Client: The target is a YlxR family protein from Thermodesulfobacteriota: MRNPARSSREKQMVRTCVGCGGKFTKSELIRYVWCDSGPVPDPAQRALGRGAYCCKQKKCSDRFLKKRKIWRRVFRLSSDL

My starting antibody Fv is: VH: QVQLVQSGAEVKKPGSSVKVSCKASGGSSRRSSISWVRQAPGQGLEWMGWIVPRYRIRNYAQKFQGRVIITADESSNTAYMELNSLKSEDTAVYYCAKEYKIREKKGGKKEKKLKMIWGQGTMVTVSS VL: DIVLTQTPLSLPVSLGDQASISCRSSQSFLDDFYLSFFHWYLQKPGQSPKLLIYKVSKRASGVPDRFSGSGSGTDFTLKISRVEAEDLGVYFCSQKGLFMTYTFGAGTKLELK

Co-folded model of the target and the binder:
């Protein structure tokens, strides 16, 4: 199935930064995936699995890593991990 | 019974490359990481990096960034570690290792326990 | 990066002795999440390392109860209540940091006097 116009595709690729709550295109964000026991960066944005997105600014990634309580929700993890 | 079996010992010259294999058998998750750790003679353990085969993601220790390439072949359950531009200080035993969790009942409670399995090690000797 | 400093580097013992090995971290770990990645390994001569204690204080499968681990903050301790010959070897502490990066202590060699 072919995608619609590029501008529609770019809006569909908007994500919320888990560090600051702002909304950005995926190209403005660092994607993190859950691997075993923690988030890891996926800079190519091609790793399989559920991602969490954060601004490229260090302060946003730092906030995300300090808010570990939300990782289960953000990555949709079972409480029985 | 997960087992990790590594390729055999190698003797290399400075400036060359080595590629060590690590085959997992006995059932293993491709969603968990496989790590590479080395140990120079008489020295401690040094983590090099890991790969999660199913998610096509890897991470390298900063010391090895640019020299190490960790890959995996899902069809054969085999991970590889390639180290380039070898020097004499790269002489070491290279291990692959995998952690995973199992459920265990203890006193009527379900608990997840951590298990670790290490390969047998691959000696790589770098000498002129 | 996290640096783990083990003391002593060599611990001579007689069989039956109590032994105590320390691991000090360059970063303080009070958060249960990061403490869950603090482990101890035993490497016997000619063998691969084996997991001994995980999550600071939990014994791995098959590890006898003479082994115990404790600690938080910067200071972690492994104790052996009565050393047996099978306990001889090198003990390593480890910690997983951000992005599943690992570091190891330099090791403590438990050896006969």
């Amino acid at each position: 199935m072919r995608n619609p116009a590029r501008s529609s595709r770019e809006k569909q690729m908007v994500r919320t930064c888990v560090g600051c709550g702002g909304k950005f295109t995926k190209s403005e964000l660092i994607r993190y995936v859950w691997c075993d026991s923690g988030p890891v960066p996926d800079p190519a944005q091609r790793a399989l699995g559920r991602g969490a997105y954060c601004c490229k600014q260090k302060k946003c990634s730092d906030r995300f890593l300090k808010k570990r309580k939300i990782w289960r929700r953000v990555f949709r993890l079972s409480s029985d991990l | 019974q997960v087992q990790l079996v590594q390729s055999g010992a190698e003797v290399k010259k400075p400036g060359s490359s080595v590629k060590v294999s690590c085959k997992a058998s006995g059932g293993s998750s491709r969603r968990s990481s496989i790590s590479w750790v080395r140990q120079a003679p008489g020295q401690g353990l040094e983590w090099m990096g890991w790969i999660v085969p199913r998610y096509r993601i890897r991470n390298y220790a900063q010391k090895f960034q640019g020299r190490v390439i960790i890959t995996a072949d899902e069809s054969s359950n085999t991970a590889y570690m390639e180290l380039n531009s070898l020097k004499s200080e790269d002489t070491a035993v290279y291990y692959c290792a995998k952690e995973y969790k199992i459920r265990e009942k203890k006193g009527g409670k379900k608990e997840k326990k951590l298990k670790m399995i290490w390969g047998q090690g691959t000696m790589v000797t770098v000498s002129s | 990066d996290i640096v783990l400093t083990q003391t002593p580097l060599s611990l001579p013992v007689s069989l039956g002795d109590q032994a105590s090995i320390s691991c000090r971290s360059s970063q303080s770990f009070l958060d249960d999440f990061y403490l869950s990645f603090f482990h101890w390994y035993l490497q016997k001569p000619g063998q691969s390392p084996k997991l001994l204690i995980y999550k600071v204080s939990k014994r791995a499968s098959g590890v006898p109860d003479r082994f115990s681990g404790s600690g938080s903050g910067t200071d972690f301790t492994l104790k052996i209540s009565r050393v047996e010959a099978e306990d001889l070897g090198v003990y390593f502490c480890s910690q997983k940091g951000l992005f599943m990066t690992y570091t190891f202590g330099a090791g403590t060699k438990l050896e006969l006097k």

Where does it sit?

Consultant: On the target's strands and loop from Tyr32 to Asp42, with Ala47, Leu48, helical Leu65 and Arg68, and terminal Asp80 and Leu81 around them. All structures and changes in stability here are computed, not measured. Numbering is sequential along each chain, with HC for heavy and LC for light.

Client: What does LC D31N/L98I/F99L do?

Consultant: It is predicted to destabilize the complex. Originally, LC Asp31 forms a salt bridge with target Arg68, LC Leu98 touches target Leu65, and LC Phe99 rests against target Tyr32, Pro41 and Leu65. Losing the charge or the ring could matter, but the variant has no reliable pose to show which.

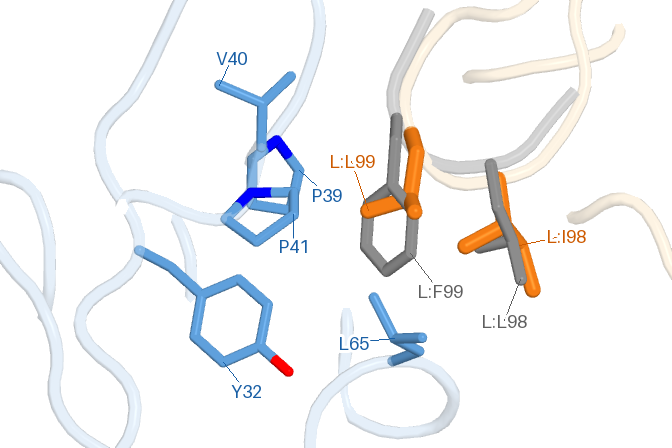
LC F99L/L98I overlaid on the earlier pose near target Tyr32, Pro41 and Leu65, with old side chains gray, new ones orange and target residues blue. The close-ups each come from a single predicted structure, whose polar contacts are dashed; only those that persist from model to model count as bonds in the text.

Client: And HC I57L with LC F33M/F99W?

Consultant: Predicted stability falls. The mutations alter HC Ile57, which meets target Val33 and Ala47, LC Phe33, which meets target Ser37, Arg68 and Trp71, and LC Phe99 again. The new arrangement is too uncertain to single out a cause.

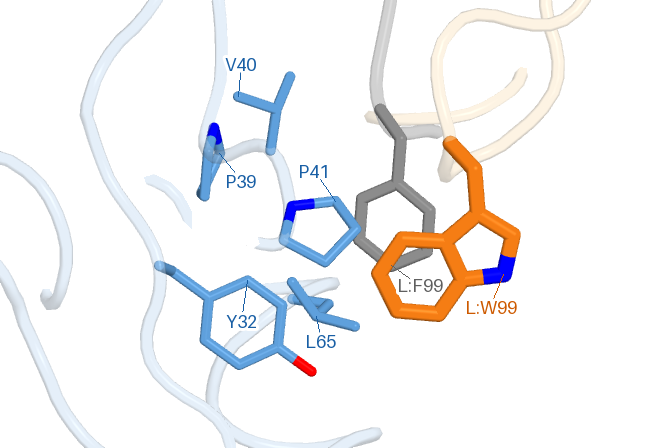
LC F99W near target Tyr32, Pro41 and Leu65.

Client: What about HC K112N?

Consultant: Predicted stability is essentially unchanged. The lysine lies against target Asp80 and Leu81 and hydrogen-bonds to the latter's backbone, whereas asparagine only grazes Asp80. Those contacts seem dispensable.

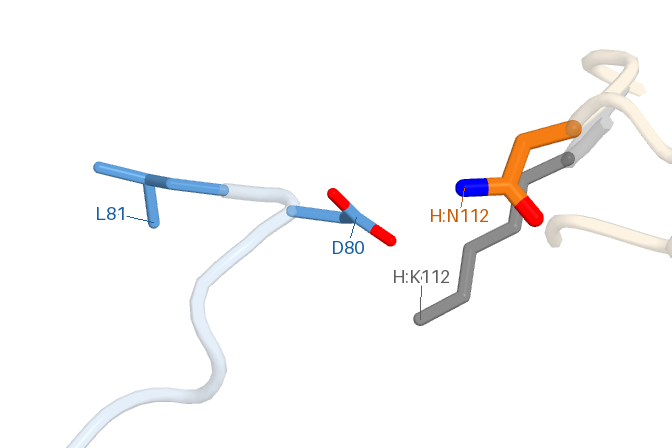
HC K112N beside target Asp80 and Leu81.

Client: HC S33T?

Consultant: This is predicted to destabilize the complex greatly. HC Ser33 hydrogen-bonds to target Asp36 through both backbone and side chain. Threonine keeps the hydroxyl and adds only a methyl, and without a trustworthy pose the drop is unexplained.

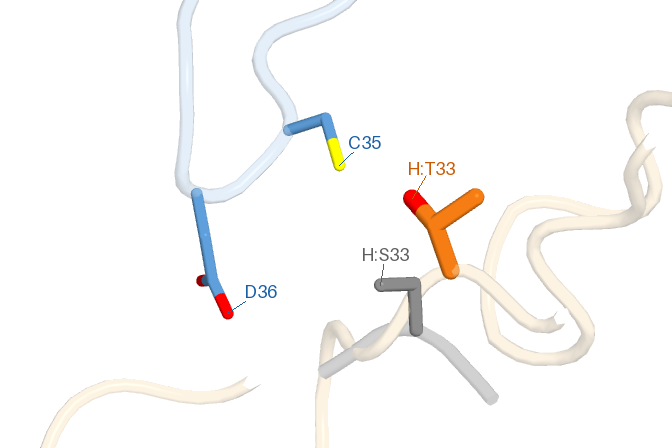
HC S33T beside target Cys35 and Asp36.

Client: How does HC S32G with LC F33W/F37A fare?

Consultant: The predicted effect is neutral. LC Trp33 still meets target Arg68 and Trp71, but both LC positions lose target Ser37. HC Gly32 skims target Asp36 as serine did. HC Ser33 loses its bonds to Asp36 while HC Tyr55 gains target Gly49, so changes may offset each other.

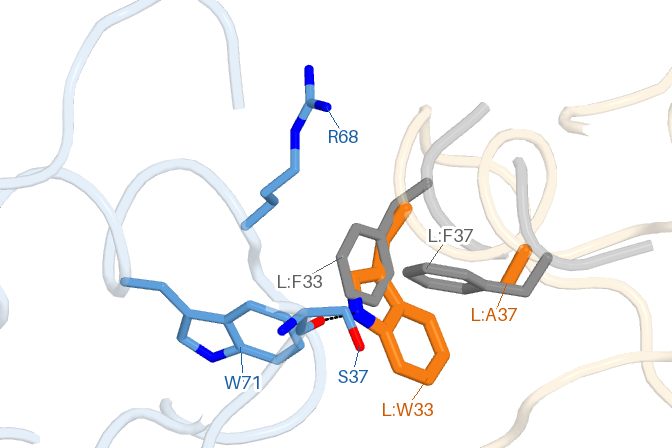
LC F33W/F37A with target Ser37, Arg68 and Trp71.

Client: What happens with HC S33H/V52H/K112L?

Consultant: It is predicted to stabilize the complex and becomes the best design so far. HC His33 keeps both kinds of hydrogen bond to target Asp36 and adds packing against it. HC His52 covers target Cys35 as valine did, while HC Leu112 lets go of the target's tail. The closer fit around Asp36 may help, though the three mutations are not separated.

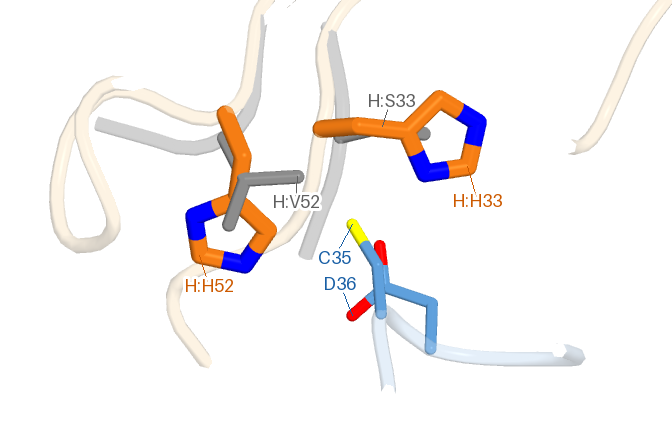
HC S33H/V52H beside target Cys35 and Asp36.

Client: From there, HC R31L with LC K96R/F99S?

Consultant: A large destabilization is predicted, with no dependable pose. HC Arg31 only brushes target Asp36, but LC Lys96 hydrogen-bonds to target Ser37, and LC Phe99 covers target Tyr32, Pro39, Pro41 and Leu65. Small, polar serine seems ill suited to that hydrophobic patch, although the other mutations may contribute.

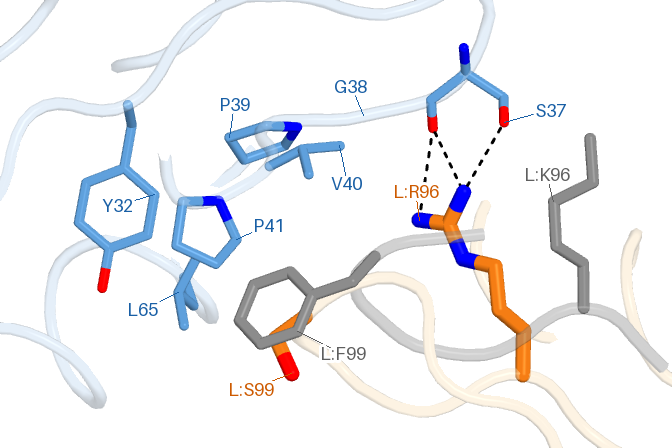
LC F99S/K96R near target Tyr32, Ser37, Pro41 and Leu65.

Client: And HC R54V with LC F99L/M100Q?

Consultant: The variant is predicted to destabilize the complex. LC Gln100 gains hydrogen bonds to target Ser37 and the backbones of Cys35 and Gly38. However, LC Leu99 loses target Pro39, HC Val54 loses a faint touch on target Leu48, and HC His33 loses its backbone bond and packing with target Asp36. The new bonds apparently do not compensate.

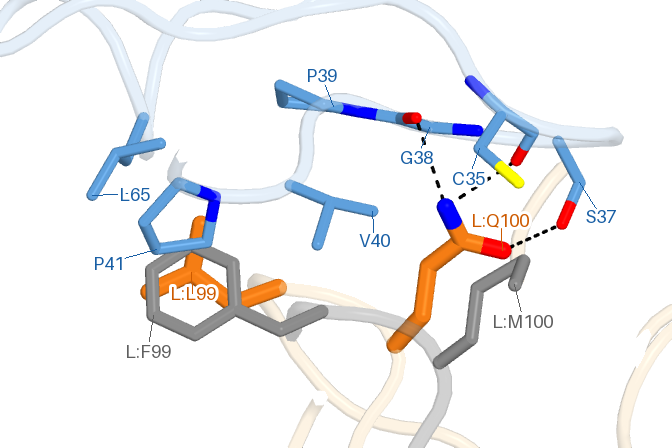
LC F99L/M100Q with target Cys35, Ser37, Gly38 and Pro39.

Client: What about HC H33T?

Consultant: Predicted stability rises, making this the best design so far. Threonine retains histidine's bonds and packing with target Asp36. HC Tyr55 spreads onto target Val33, Cys35 and Ala47, although LC Asp31 loses its salt bridge to target Arg68. The same threonine fares badly in the starting design, so its value appears to depend on HC His52, HC Leu112 or both.

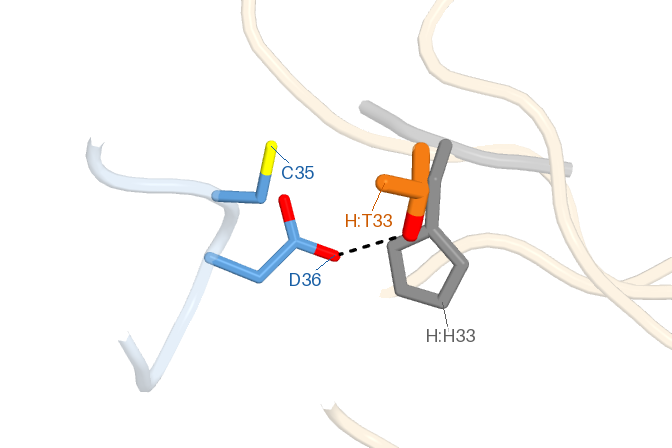
HC H33T beside target Cys35 and Asp36.

Client: HC R54K with LC S36D/M100P?

Consultant: This is predicted to destabilize the complex severely, and its pose is unresolved. HC Arg54 and LC Ser36 have little or no target contact, whereas LC Met100 lies against target Cys35 and Asp36. Proline could distort that binder loop, but the blame cannot be assigned.

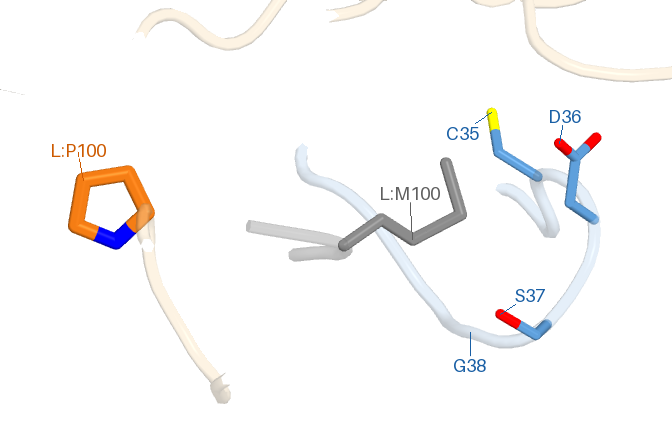
LC M100P overlaid on the earlier pose near target Cys35 and Asp36.

Client: What does LC K55Y do?

Consultant: It is predicted to destabilize the complex. Neither residue holds a steady target contact in this comparison. Elsewhere, HC Tyr55 loses target Val33, but the contacts offer no clear explanation.

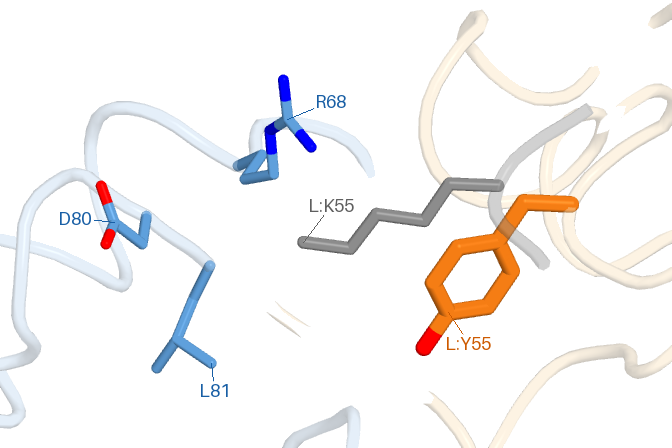
LC K55Y with target Arg68, Asp80 and Leu81.

Client: And HC R30Q/S32R with LC M100L?

Consultant: Together they are predicted to stabilize the complex, giving the best design so far. HC Arg32 lies against target Asp36, which serine hardly reached, and its positive charge should suit that acid. LC Leu100 keeps methionine's contacts and adds hydrophobic target Val40. HC position 30 stays off the target. Either new contact could contribute.

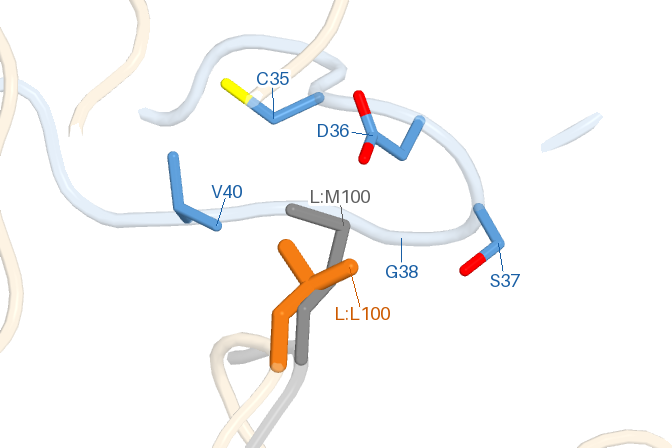
LC M100L with target Cys35, Asp36 and Val40.

Client: What if HC R32Y follows?

Consultant: Predicted stability drops sharply. Tyrosine leaves target Asp36, and neighboring HC Thr33 loses its bonds and packing there too. Gains at target Cys35, Ala47 and Leu48 do not make up for it, suggesting that arginine helps secure this loop in this design.

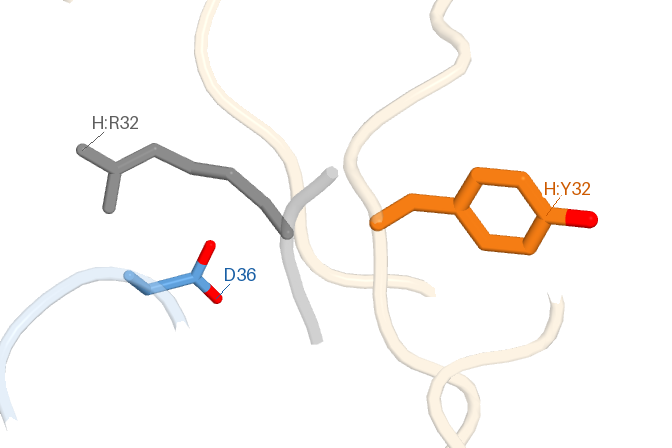
HC R32Y near target Asp36.

Client: LC F99V?

Consultant: It is predicted to destabilize the complex strongly. Phenylalanine spans target Tyr32, Val40, Pro41 and Leu65, while valine reaches only Pro41. LC Leu100 also loses target Asp36. Hydrophobicity without reach seems insufficient here.

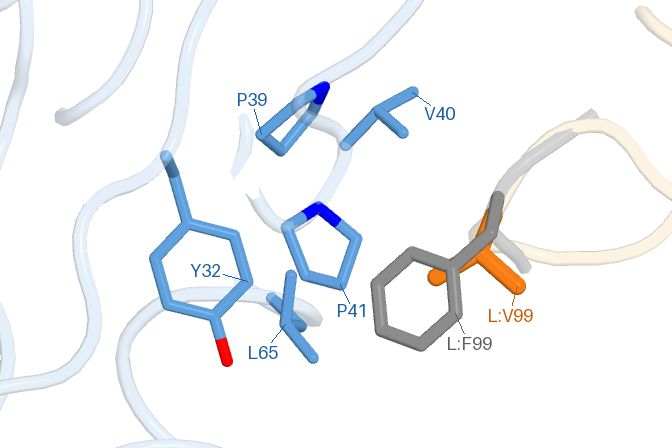
LC F99V with target Tyr32, Val40, Pro41 and Leu65.

Client: How about LC K96L?

Consultant: A large loss of stability is predicted. Lysine hydrogen-bonds to target Ser37, whereas leucine cannot and makes no lasting contact. The position appears to need a long polar side chain.

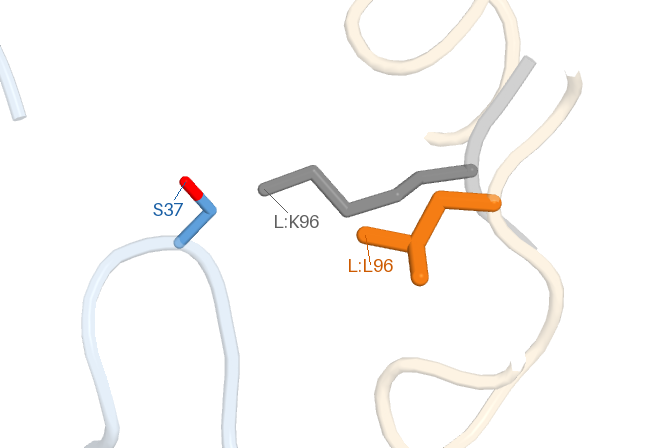
LC K96L near target Ser37.

Client: And HC P53L/Y55K/L112K?

Consultant: The combination is predicted to destabilize the complex. HC Lys55 hydrogen-bonds to the backbones of target Trp34 and Leu48 but gives up tyrosine's packing on Val33, Cys35, Ala47 and Leu48. HC position 53 stays off the target. HC Lys112 and LC Asp31 gain salt bridges to target Asp80 and Arg68, respectively, while packing around Asp36 thins. The lost packing plausibly outweighs those gains.

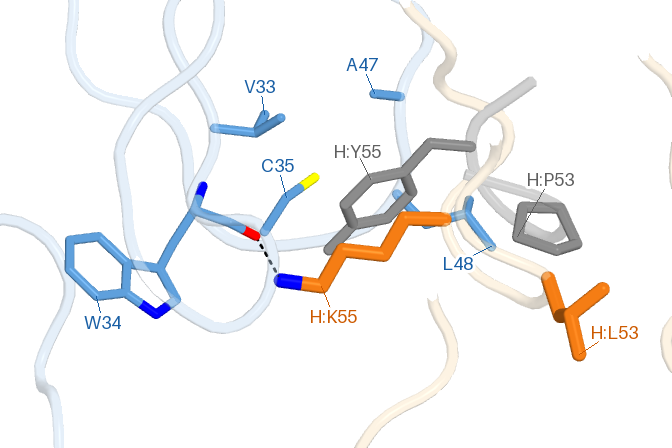
HC Y55K/P53L with target Val33, Trp34, Cys35, Ala47 and Leu48.

Client: Which design is best overall?

Consultant: The one carrying HC R30Q/S32R/S33T/V52H/K112L and LC M100L. Its complex is predicted to be far more stable than the starting one, with moderate confidence in the interface.

Its sequence is: VH: QVQLVQSGAEVKKPGSSVKVSCKASGGSSQRRTISWVRQAPGQGLEWMGWIHPRYRIRNYAQKFQGRVIITADESSNTAYMELNSLKSEDTAVYYCAKEYKIREKKGGKKELKLKMIWGQGTMVTVSS VL: DIVLTQTPLSLPVSLGDQASISCRSSQSFLDDFYLSFFHWYLQKPGQSPKLLIYKVSKRASGVPDRFSGSGSGTDFTLKISRVEAEDLGVYFCSQKGLFLTYTFGAGTKLELK

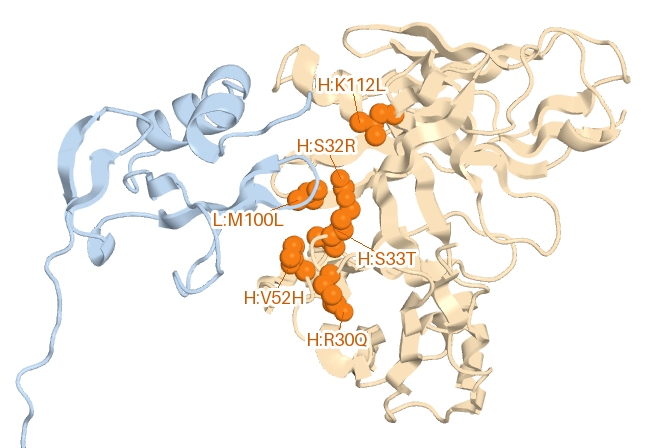
The final complex, with the target pale blue, the binder pale orange and side chains that differ from the start as orange spheres.

Client: So what does this target want from a binder?

Consultant: The predictions favor a polar grip on its Asp36–Ser37 loop, flanked by hydrophobic packing. Target Asp36 is served by positively charged HC Arg32 and hydrogen-bonding HC Thr33, the latter favored only alongside HC His52 and Leu112. Target Ser37 wants a donor such as LC Lys96.

On one flank, LC Phe99 provides a broad ring over target Tyr32, Val40, Pro41 and Leu65, with hydrophobic LC Leu100 against Cys35 and Val40. On the other, aromatic HC Tyr55 covers target Val33, Cys35, Ala47 and Leu48.

The predictions argue against shrinking LC Phe99, putting leucine at LC 96, or putting tyrosine at HC 32 or LC 55. They also discourage trading central packing for extra hydrogen bonds or for outlying salt bridges to target Arg68 and Asp80.